# Fitting an antibody to the loop and helix of a Nocardia YbaB/EbfC protein

A proline in a short loop is the landmark of this site on a YbaB/EbfC family DNA-binding protein from Nocardia. Nearby runs a helix whose face changes from charged to hydrophobic along its length. All structures and effects on binding described here are computed, not measured.

Target: MTEDLDRLAHRVAELNAAVGEVRGTSYSPDGSVHIEVDIYGAITRLRLNEFAMEHGPERFAELIIDCHDRAHAAAVIDARSAYESVRAQQDSRGIR

Starting antibody Fv: VH: QVQLVQSGAEVKKPGASVKVSCKAFGYTFTGSSIHWVRQAPGQGLEWVGWIFPNDGNTRYAQKFQGRVTMTRDTSISTAYMELSRLRSDDTAVYYCARFSGSSPDGLDSWGQGTMVTVSS VL: DIQMTQSPSSVSASVGDRVTIACQASQYVIYFVNWYQQRPGKAPQLLIYKASRLHSGVPSRFSGSGSGTDFTLTINSLQPEDFATYYCQQDVSQPNTFGGGTKLEIK

Structure prediction before any mutation:
């Protein structure tokens, strides 16, 4: 009884760890913006270089938005893959 | 007037290595990623990987992991792709392409391609 | 990896025709899909980026649409110079996979 709950807790912890470690990253095309996000889209790293303002404020804002969108989509895609990989591994080890 | 100029065609035997160069002109080399894309005769485009010349960061498609190395020399604005343990199915035209610099997204400038032929 | 499925694999059309090429991503890519034209013996050239935006110098008869997983390239009055192979590409997730291509031939 308690051992079954402990096994379930371990499986959930493995899944949470795999998903929670995923980061998505993207660069703007010119390299002036670099964004890293977690699976929820929270920015975990942001780097701007000295060339960022050469585009003017409207294009610069677009580069940031696109870079964030790309990074977040990449994080979600990779999180799904990580989840499915760990699930398959858990299932193949036997449910016992 | 962005231009990417690649090294010349190569003929190699199975098991050898090839290193293709891609020299960049007309833009700030360290500000845009360089992608490598190959095309076997009569086939479609296949993404090999990319390098960001600013810091040398790379990503490779899984099927090339362990066989491909992408490097650059920022002093001469040149990117390189080396493919080792060549097989006959590595015969292809290898392109370098710039991911857009200060202009729109996408691979907006392509090298002329380098034919690599792997035959016994 | 995200698979990009293009259809049709080839199409024959006459000058002046309207041609539509489809591209489907195996996963959500928002609108980060590019389209390229490759004439025989030449390197690919960028036509469309972000699903619907024309690259500089591309004729307005080319248009792109779609978001999420379903994308189209349309040529609205086919010209002789449009005979080429067309490729879609996603650039959200690496590898930045291409579609299998659509060869456009003149009748």
């Amino acid at each position: 009884m308690t051992e079954d709950l402990d096994r379930l807790a371990h499986r959930v912890a493995e899944l949470n760890a795999a998903v929670g470690e995923v980061r998505g990253t993207s660069y703007s095309p010119d390299g002036s913006v670099h964004i890293e996000v977690d699976i929820y889209g929270a920015i975990t790293r942001l780097r701007l270089n000295e060339f960022a303002m050469e585009h003017g404020p409207e294009r610069f804002a677009e580069l940031i938005i696109d870079c964030h969108d790309r990074a977040h989509a990449a994080a979600v895609i990779d999180a799904r893959s990580a989840y499915e990989s760990v699930r398959a591994q858990q299932d193949s080890r036997g449910i016992r | 007037q962005v231009q990417l100029v690649q090294s010349g065609a190569e003929v190699k035997k199975p098991g050898a290595s090839v290193k293709v160069s891609c020299k960049a002109f007309g833009y700030t080399f360290t500000g845009s990623s360089i992608h490598w894309v190959r095309q076997a005769p009569g086939q479609g485009l296949e993404w090999v990987g990319w390098i960001f010349p600013n810091d040398g960061n790379t990503r490779y498609a899984q099927k090339f992991q362990g066989r491909v190395t992408m490097t650059r020399d920022t002093s001469i604005s040149t990117a390189y792709m080396e493919l080792s343990r060549l097989r006959s199915d590595d015969t292809a035209v290898y392109y370098c392409a710039r991911f857009s610099g200060s202009s729109p997204d996408g691979l907006d400038s392509w090298g002329q391609g380098t034919m690599v032929t792997v035959s016994s | 990896d995200i698979q990009m499925t293009q259809s049709p694999s080839s199409v024959s059309a006459s000058v002046g025709d309207r041609v539509t090429i489809a591209c489907q991503a195996s996963q959500y890519v928002i609108y980060f899909v590019n389209w390229y034209q490759q004439r025989p013996g030449k390197a690919p050239q960028l036509l469309i980026y972000k699903a619907s935006r024309l690259h500089s110098g591309v004729p307005s008869r080319f248009s792109g649409s779609g978001s999420g997983t379903d994308f189209t390239l349309t040529i609205n009055s086919l010209q002789p110079e449009d005979f080429a192979t067309y490729y879609c590409q996603q650039d959200v997730s690496q590898p930045n996979t291409f579609g299998g291509g659509t060869k456009l031939e003149i009748k």

H: and L: mark the antibody's heavy and light chains, and unprefixed residues belong to the target. Numbering is sequential along each chain.

Initially, the heavy chain covers Tyr27, Pro29 and Gly31. The light chain follows the helix, forming salt bridges with Glu62, Asp66 and Arg70 and nonpolar contacts with Ala73 and Ile77. Each variant is built on the running best and compared with it.

## Around the Pro29 loop

H:G101I is computed to be neutral. This CDR-H3 glycine only grazes Pro29 and Asp30, while the isoleucine hydrogen-bonds to Arg59 through its backbone. The antibody shifts, gaining loop contacts but losing others, including the L:Arg53 salt bridge to Glu62. These changes may cancel, and the starting design stays.

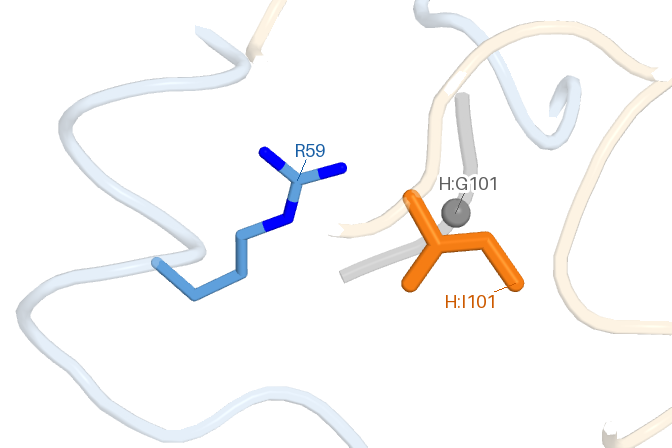
H:G101I near Arg59, with the old binder overlaid on the new pose, the old side chain gray, the new one orange and target residues blue. Throughout, dashed lines are the polar contacts of just the one model drawn; a bond that most other predictions lack is treated as absent in the text.

H:D55S + L:S93G also makes no real computed difference and is dropped. H:Ser55 gives up the aspartate's hydrogen bond to Tyr27 and just brushes Phe51, while L:Gly93 loses the contact with Ile77. New hydrogen bonds to the backbone of Pro29 and Asp30 in the shifted pose may compensate.

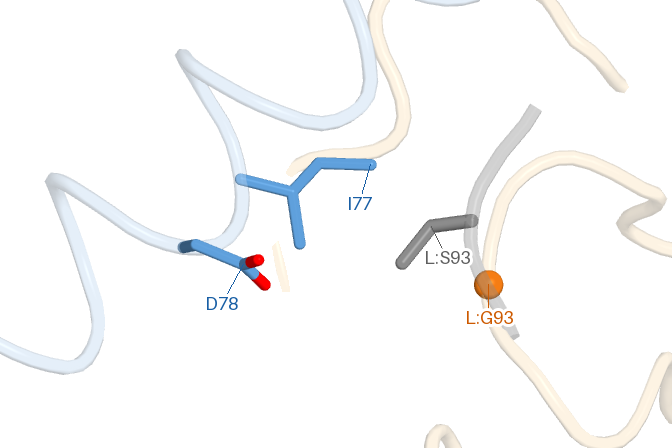
L:S93G beside Ile77 and Asp78.

For H:W50F + H:F52I + H:P104Y, the prediction is again level, leaving the starting design in place. The smaller H:Phe50 lets go of Tyr27, while H:Ile52 keeps Tyr27 and Gly31 and adds Asp30. H:Tyr104 lies between loop and helix, where the proline had no stable contact. However, the pose moves and salt bridges from H:Asp105 and L:Arg53 break, perhaps offsetting the added packing.

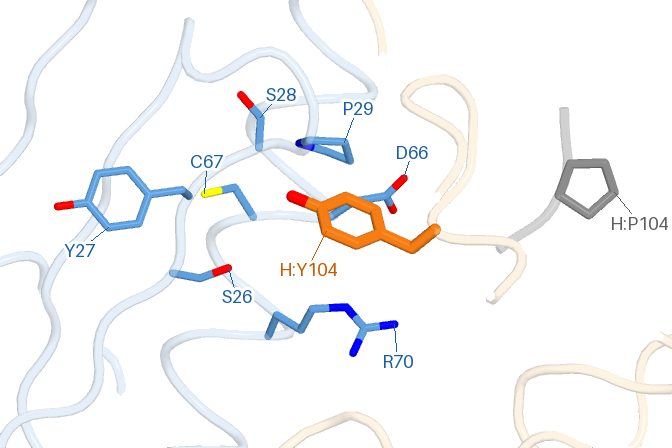
H:P104Y among Ser28, Pro29, Asp66, Cys67 and Arg70, with the old binder overlaid on the new pose.

H:G31H + H:F99P is computed to be favorable and becomes the running best. In CDR-H1, H:His31 trades the glycine's backbone hydrogen bond to Gly31 for contact with Phe51, a suitable partner for a flat ring. H:Pro99 rests on Pro29, as the phenylalanine did. Hydrogen bonds also appear from H:Ser33 to the Pro29 backbone and from H:Asn57 to Tyr27. Neither swap can be credited alone.

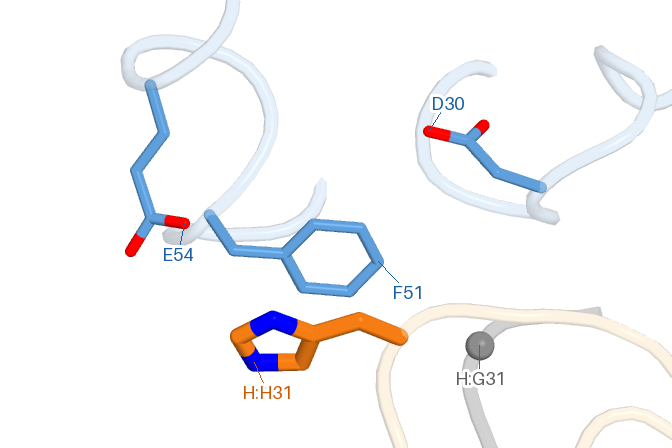
H:G31H with Asp30, Phe51 and Glu54.

## The Arg70 helix and the Phe51 patch

H:P104M + L:V92W is computed to be strongly unfavorable. In the running best, H:Pro104 now nestles against Pro29, Arg59 and Leu63, and L:Val92 against Arg70. The variant cannot be placed reliably on the target, so no new contacts explain the drop, although both swaps add bulk at occupied spots.

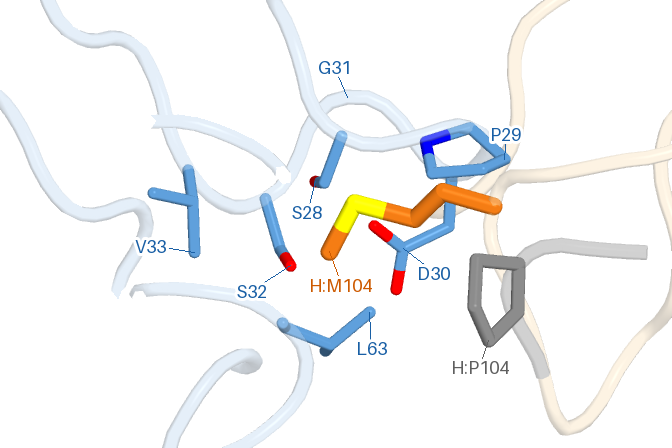
H:P104M overlaid on the earlier design's pose, near Pro29, Asp30 and Leu63.

On its own, L:V92Y gives an unfavorable prediction. The tyrosine in CDR-L3 meets Ala73 instead of Arg70, and both L:Ile2 and L:Gln27 lose Ile77. Its hydroxyl may be awkward to accommodate on this largely nonpolar stretch.

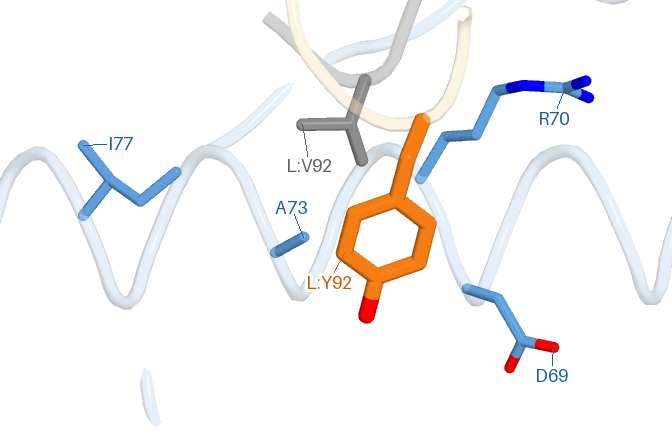
L:V92Y beside Asp69, Arg70, Ala73 and Ile77.

The CDR-H2 swap H:F52M is computed to be neutral and is not kept. Methionine holds the contact with Gly31 but loses Phe51, suggesting that an aromatic ring is dispensable here.

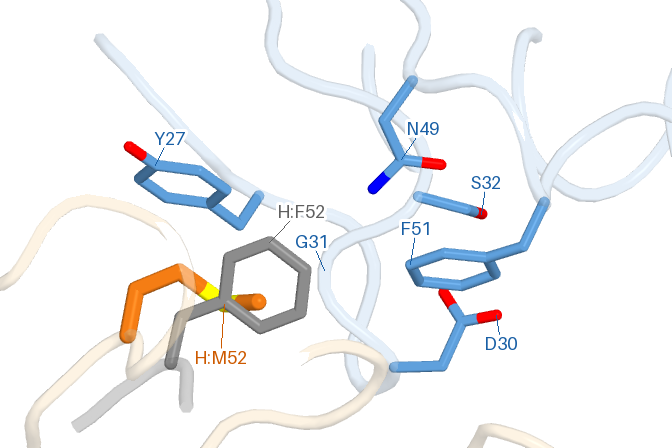
H:F52M near Tyr27, Gly31, Asn49 and Phe51.

With L:V92P, the computed effect is unfavorable. Proline reaches Ala73, Ala74 and Ile77 but leaves Arg70. Elsewhere, despite some new contacts, H:Ser33 loses its hydrogen bond to Pro29 and L:Ile30 parts from Asp69. Covering the hydrophobic patch is apparently not enough.

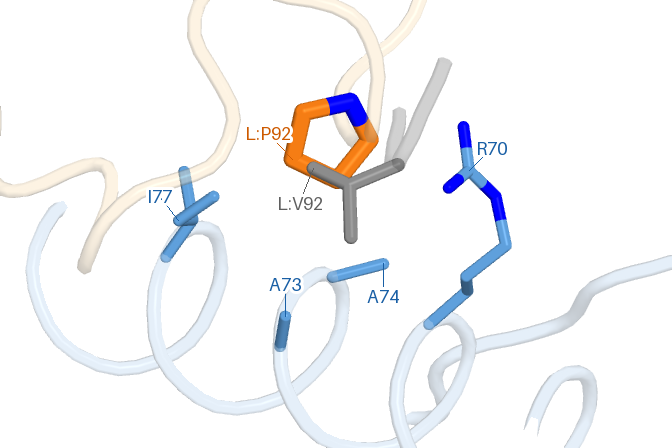
L:V92P against Arg70, Ala73, Ala74 and Ile77.

L:V92F is computed to be favorable and is carried forward. Phenylalanine keeps Arg70 and adds Ala73, Ala74 and Ile77. A nonpolar ring can lie along an arginine side chain and over small alanines, and spanning both may be what separates it from tyrosine and proline. H:His31 also gains a hydrogen bond to Glu54, although L:Ile2 and L:Gln27 release Ile77.

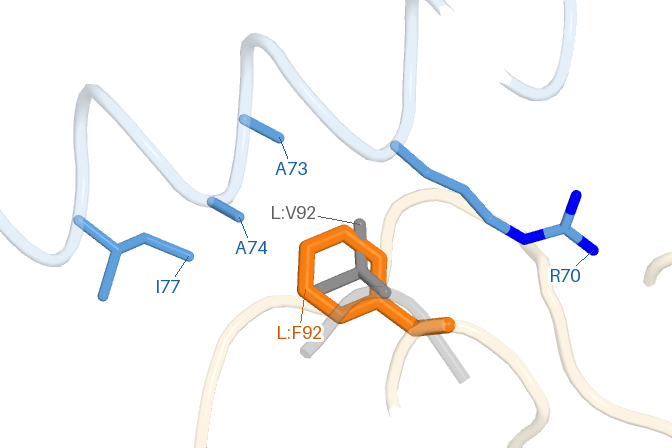
L:V92F against Arg70, Ala73, Ala74 and Ile77.

H:N54H leaves the prediction essentially unchanged, so asparagine stays. Both side chains lean on Phe51, but with histidine present, H:Phe52 loses Phe51 and H:Ser102 loses His55. The extra ring brings no evident benefit.

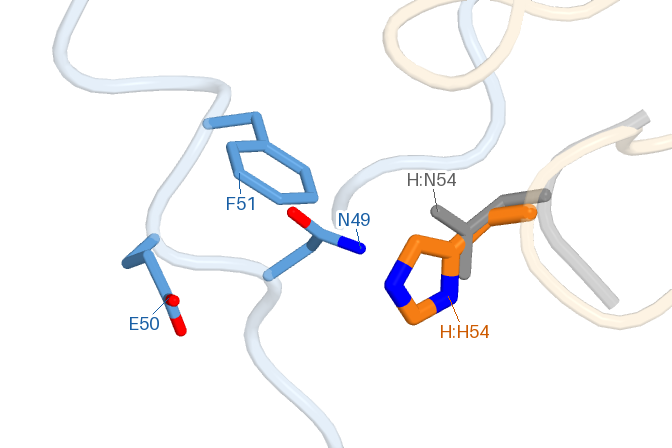
H:N54H beside Asn49, Glu50 and Phe51.

A strongly unfavorable prediction follows H:H31W + H:F52S + L:F92W. The swaps replace three well-engaged residues: H:His31 on Phe51 and Glu54, H:Phe52 on Gly31, Asn49 and Phe51, and L:Phe92 on the helix. No trustworthy bound arrangement emerges, and the damage cannot be assigned to one swap.

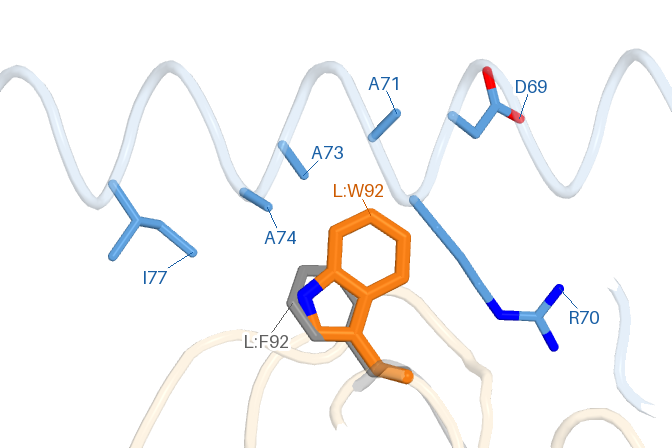
L:F92W overlaid on the earlier design's pose, near Arg70, Ala73, Ala74 and Ile77.

## From the charged helix face to Tyr27 and Arg59

H:F52L + H:D105G + L:D91Q is computed to be favorable, giving a new running best. H:Leu52 retains Gly31 and Phe51 while losing Asn49. H:Gly105 only skims Pro29, but it removes a carboxylate that sat close to Asp66. L:Gln91 contacts Pro29, giving up the aspartate's salt bridge and backbone hydrogen bond to Arg70. Relief of charge repulsion plausibly outweighs those losses, though no variant isolates it.

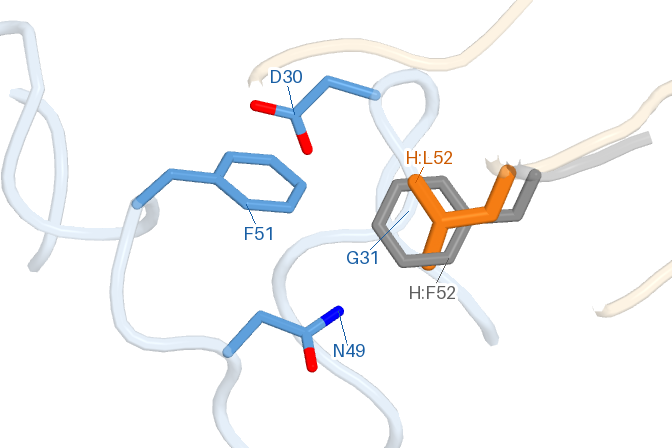
H:F52L with Asp30, Gly31, Asn49 and Phe51.

The pair H:S102Y + L:F92W is computed to be highly unfavorable. H:Tyr102 preserves the backbone hydrogen bond to Arg59 and adds packing and a hydrogen bond with His55. L:Trp92 keeps Ala73 and Ile77 but loses Arg70 and Ala74. The indole may be too large for this spot, but tryptophan here always comes with other swaps, so its blame is uncertain.

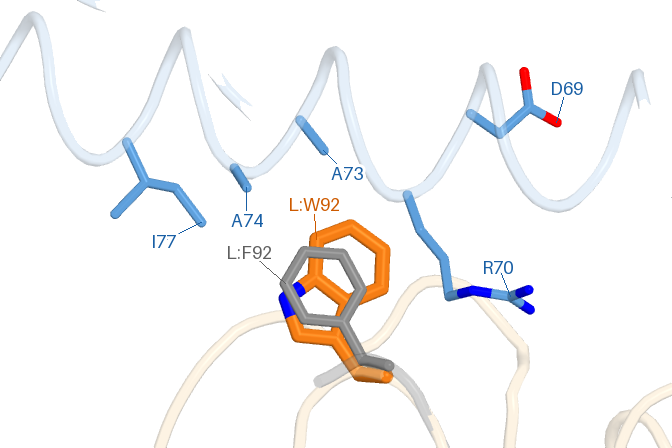
L:F92W beside Asp69, Arg70, Ala73, Ala74 and Ile77.

H:N57F comes out neutral in the computation and is not adopted. Ring packing against Tyr27 replaces a hydrogen bond to it. Tyrosine offers both a ring and a hydroxyl, and either seems to serve.

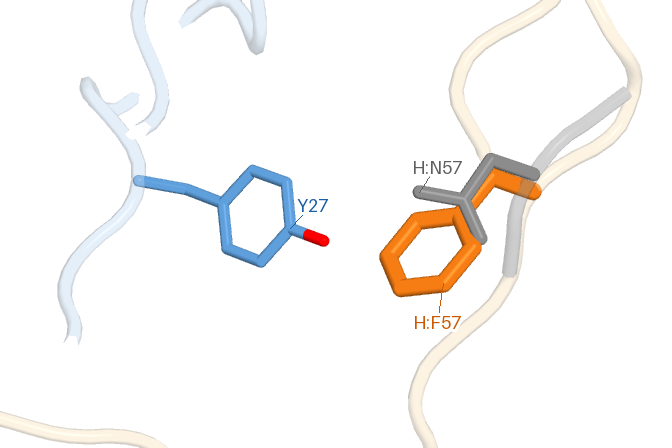
H:N57F next to Tyr27.

H:P53N + L:F92V is computed to be unfavorable. Neither H:Pro53 nor H:Asn53 makes lasting contact with the target, while the restored L:Val92 reaches only Ala73. H:Ser33 and H:His35 also lose hydrogen bonds to the loop backbone. Reduced helix coverage fits the earlier gain from phenylalanine, although removing the proline could also loosen CDR-H2.

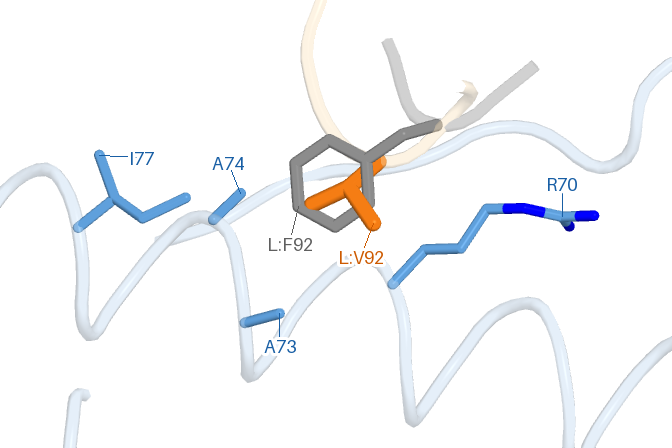
L:F92V with Arg70, Ala73, Ala74 and Ile77.

For H:P104L + L:F32N, the computed effect is strongly unfavorable. H:Leu104 touches Arg59 as the proline did. L:Asn32 stays on Arg70 and exchanges packing against Asp66 for a hydrogen bond, but L:Lys50 loses its salt bridges to Glu62 and Asp66. That loss is a plausible cause, and either swap could trigger it.

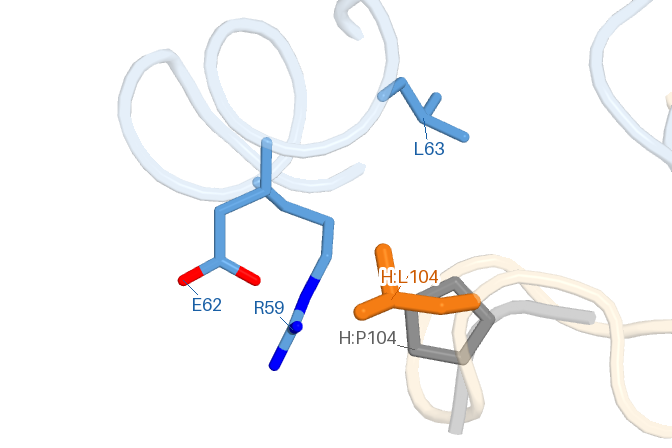
H:P104L near Arg59, Glu62 and Leu63.

## The whole interface

The best design overall carries H:G31H + H:F52L + H:F99P + H:D105G + L:D91Q + L:V92F. Its modelled interface is confident, and its predicted binding is far more favorable than that of the starting design.

Final Fv: VH: QVQLVQSGAEVKKPGASVKVSCKAFGYTFTHSSIHWVRQAPGQGLEWVGWILPNDGNTRYAQKFQGRVTMTRDTSISTAYMELSRLRSDDTAVYYCARPSGSSPGGLDSWGQGTMVTVSS VL: DIQMTQSPSSVSASVGDRVTIACQASQYVIYFVNWYQQRPGKAPQLLIYKASRLHSGVPSRFSGSGSGTDFTLTINSLQPEDFATYYCQQQFSQPNTFGGGTKLEIK

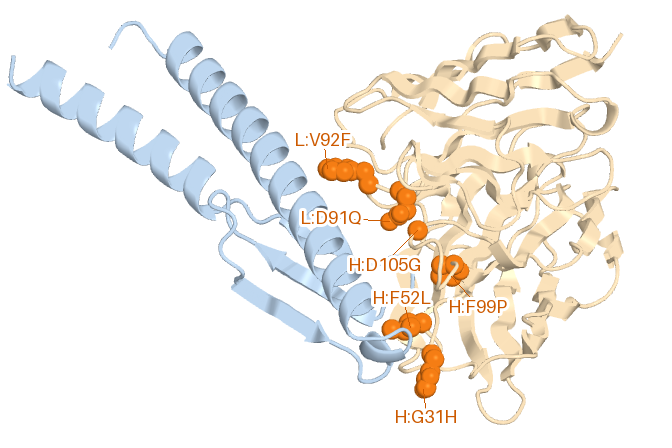
The final complex, with the target pale blue, the binder pale orange and side chains that differ from the start as orange spheres.

On the helix, the predictions favor a nonpolar ring spanning Arg70, Ala73, Ala74 and Ile77. L:Phe92 supplies it and is the only gain traced to a single swap. They also favor keeping L:Phe32, with positive L:Lys50 and L:Arg53 facing the Glu62 and Asp66 patch. Uncharged H:Gly105 and L:Gln91 are supported only as part of a combination.

Around the loop, the favored arrangement has compact H:Pro99 on Pro29, hydrogen bonds from H:Ser33 and H:His35 to the target backbone, and the polar ring of H:His31 against Phe51 and Glu54. CDR-H3 holds Arg59 through backbone hydrogen bonds and H:Pro104. Several hydrophobic side chains appear acceptable at H:52, and H:54 and H:57 each tolerate a ring.

The predictions argue against tyrosine, proline and probably tryptophan at L:92. More tentatively, they discourage placing an acid beside Asp66 or accepting new contacts at the cost of the L:Lys50 salt bridges.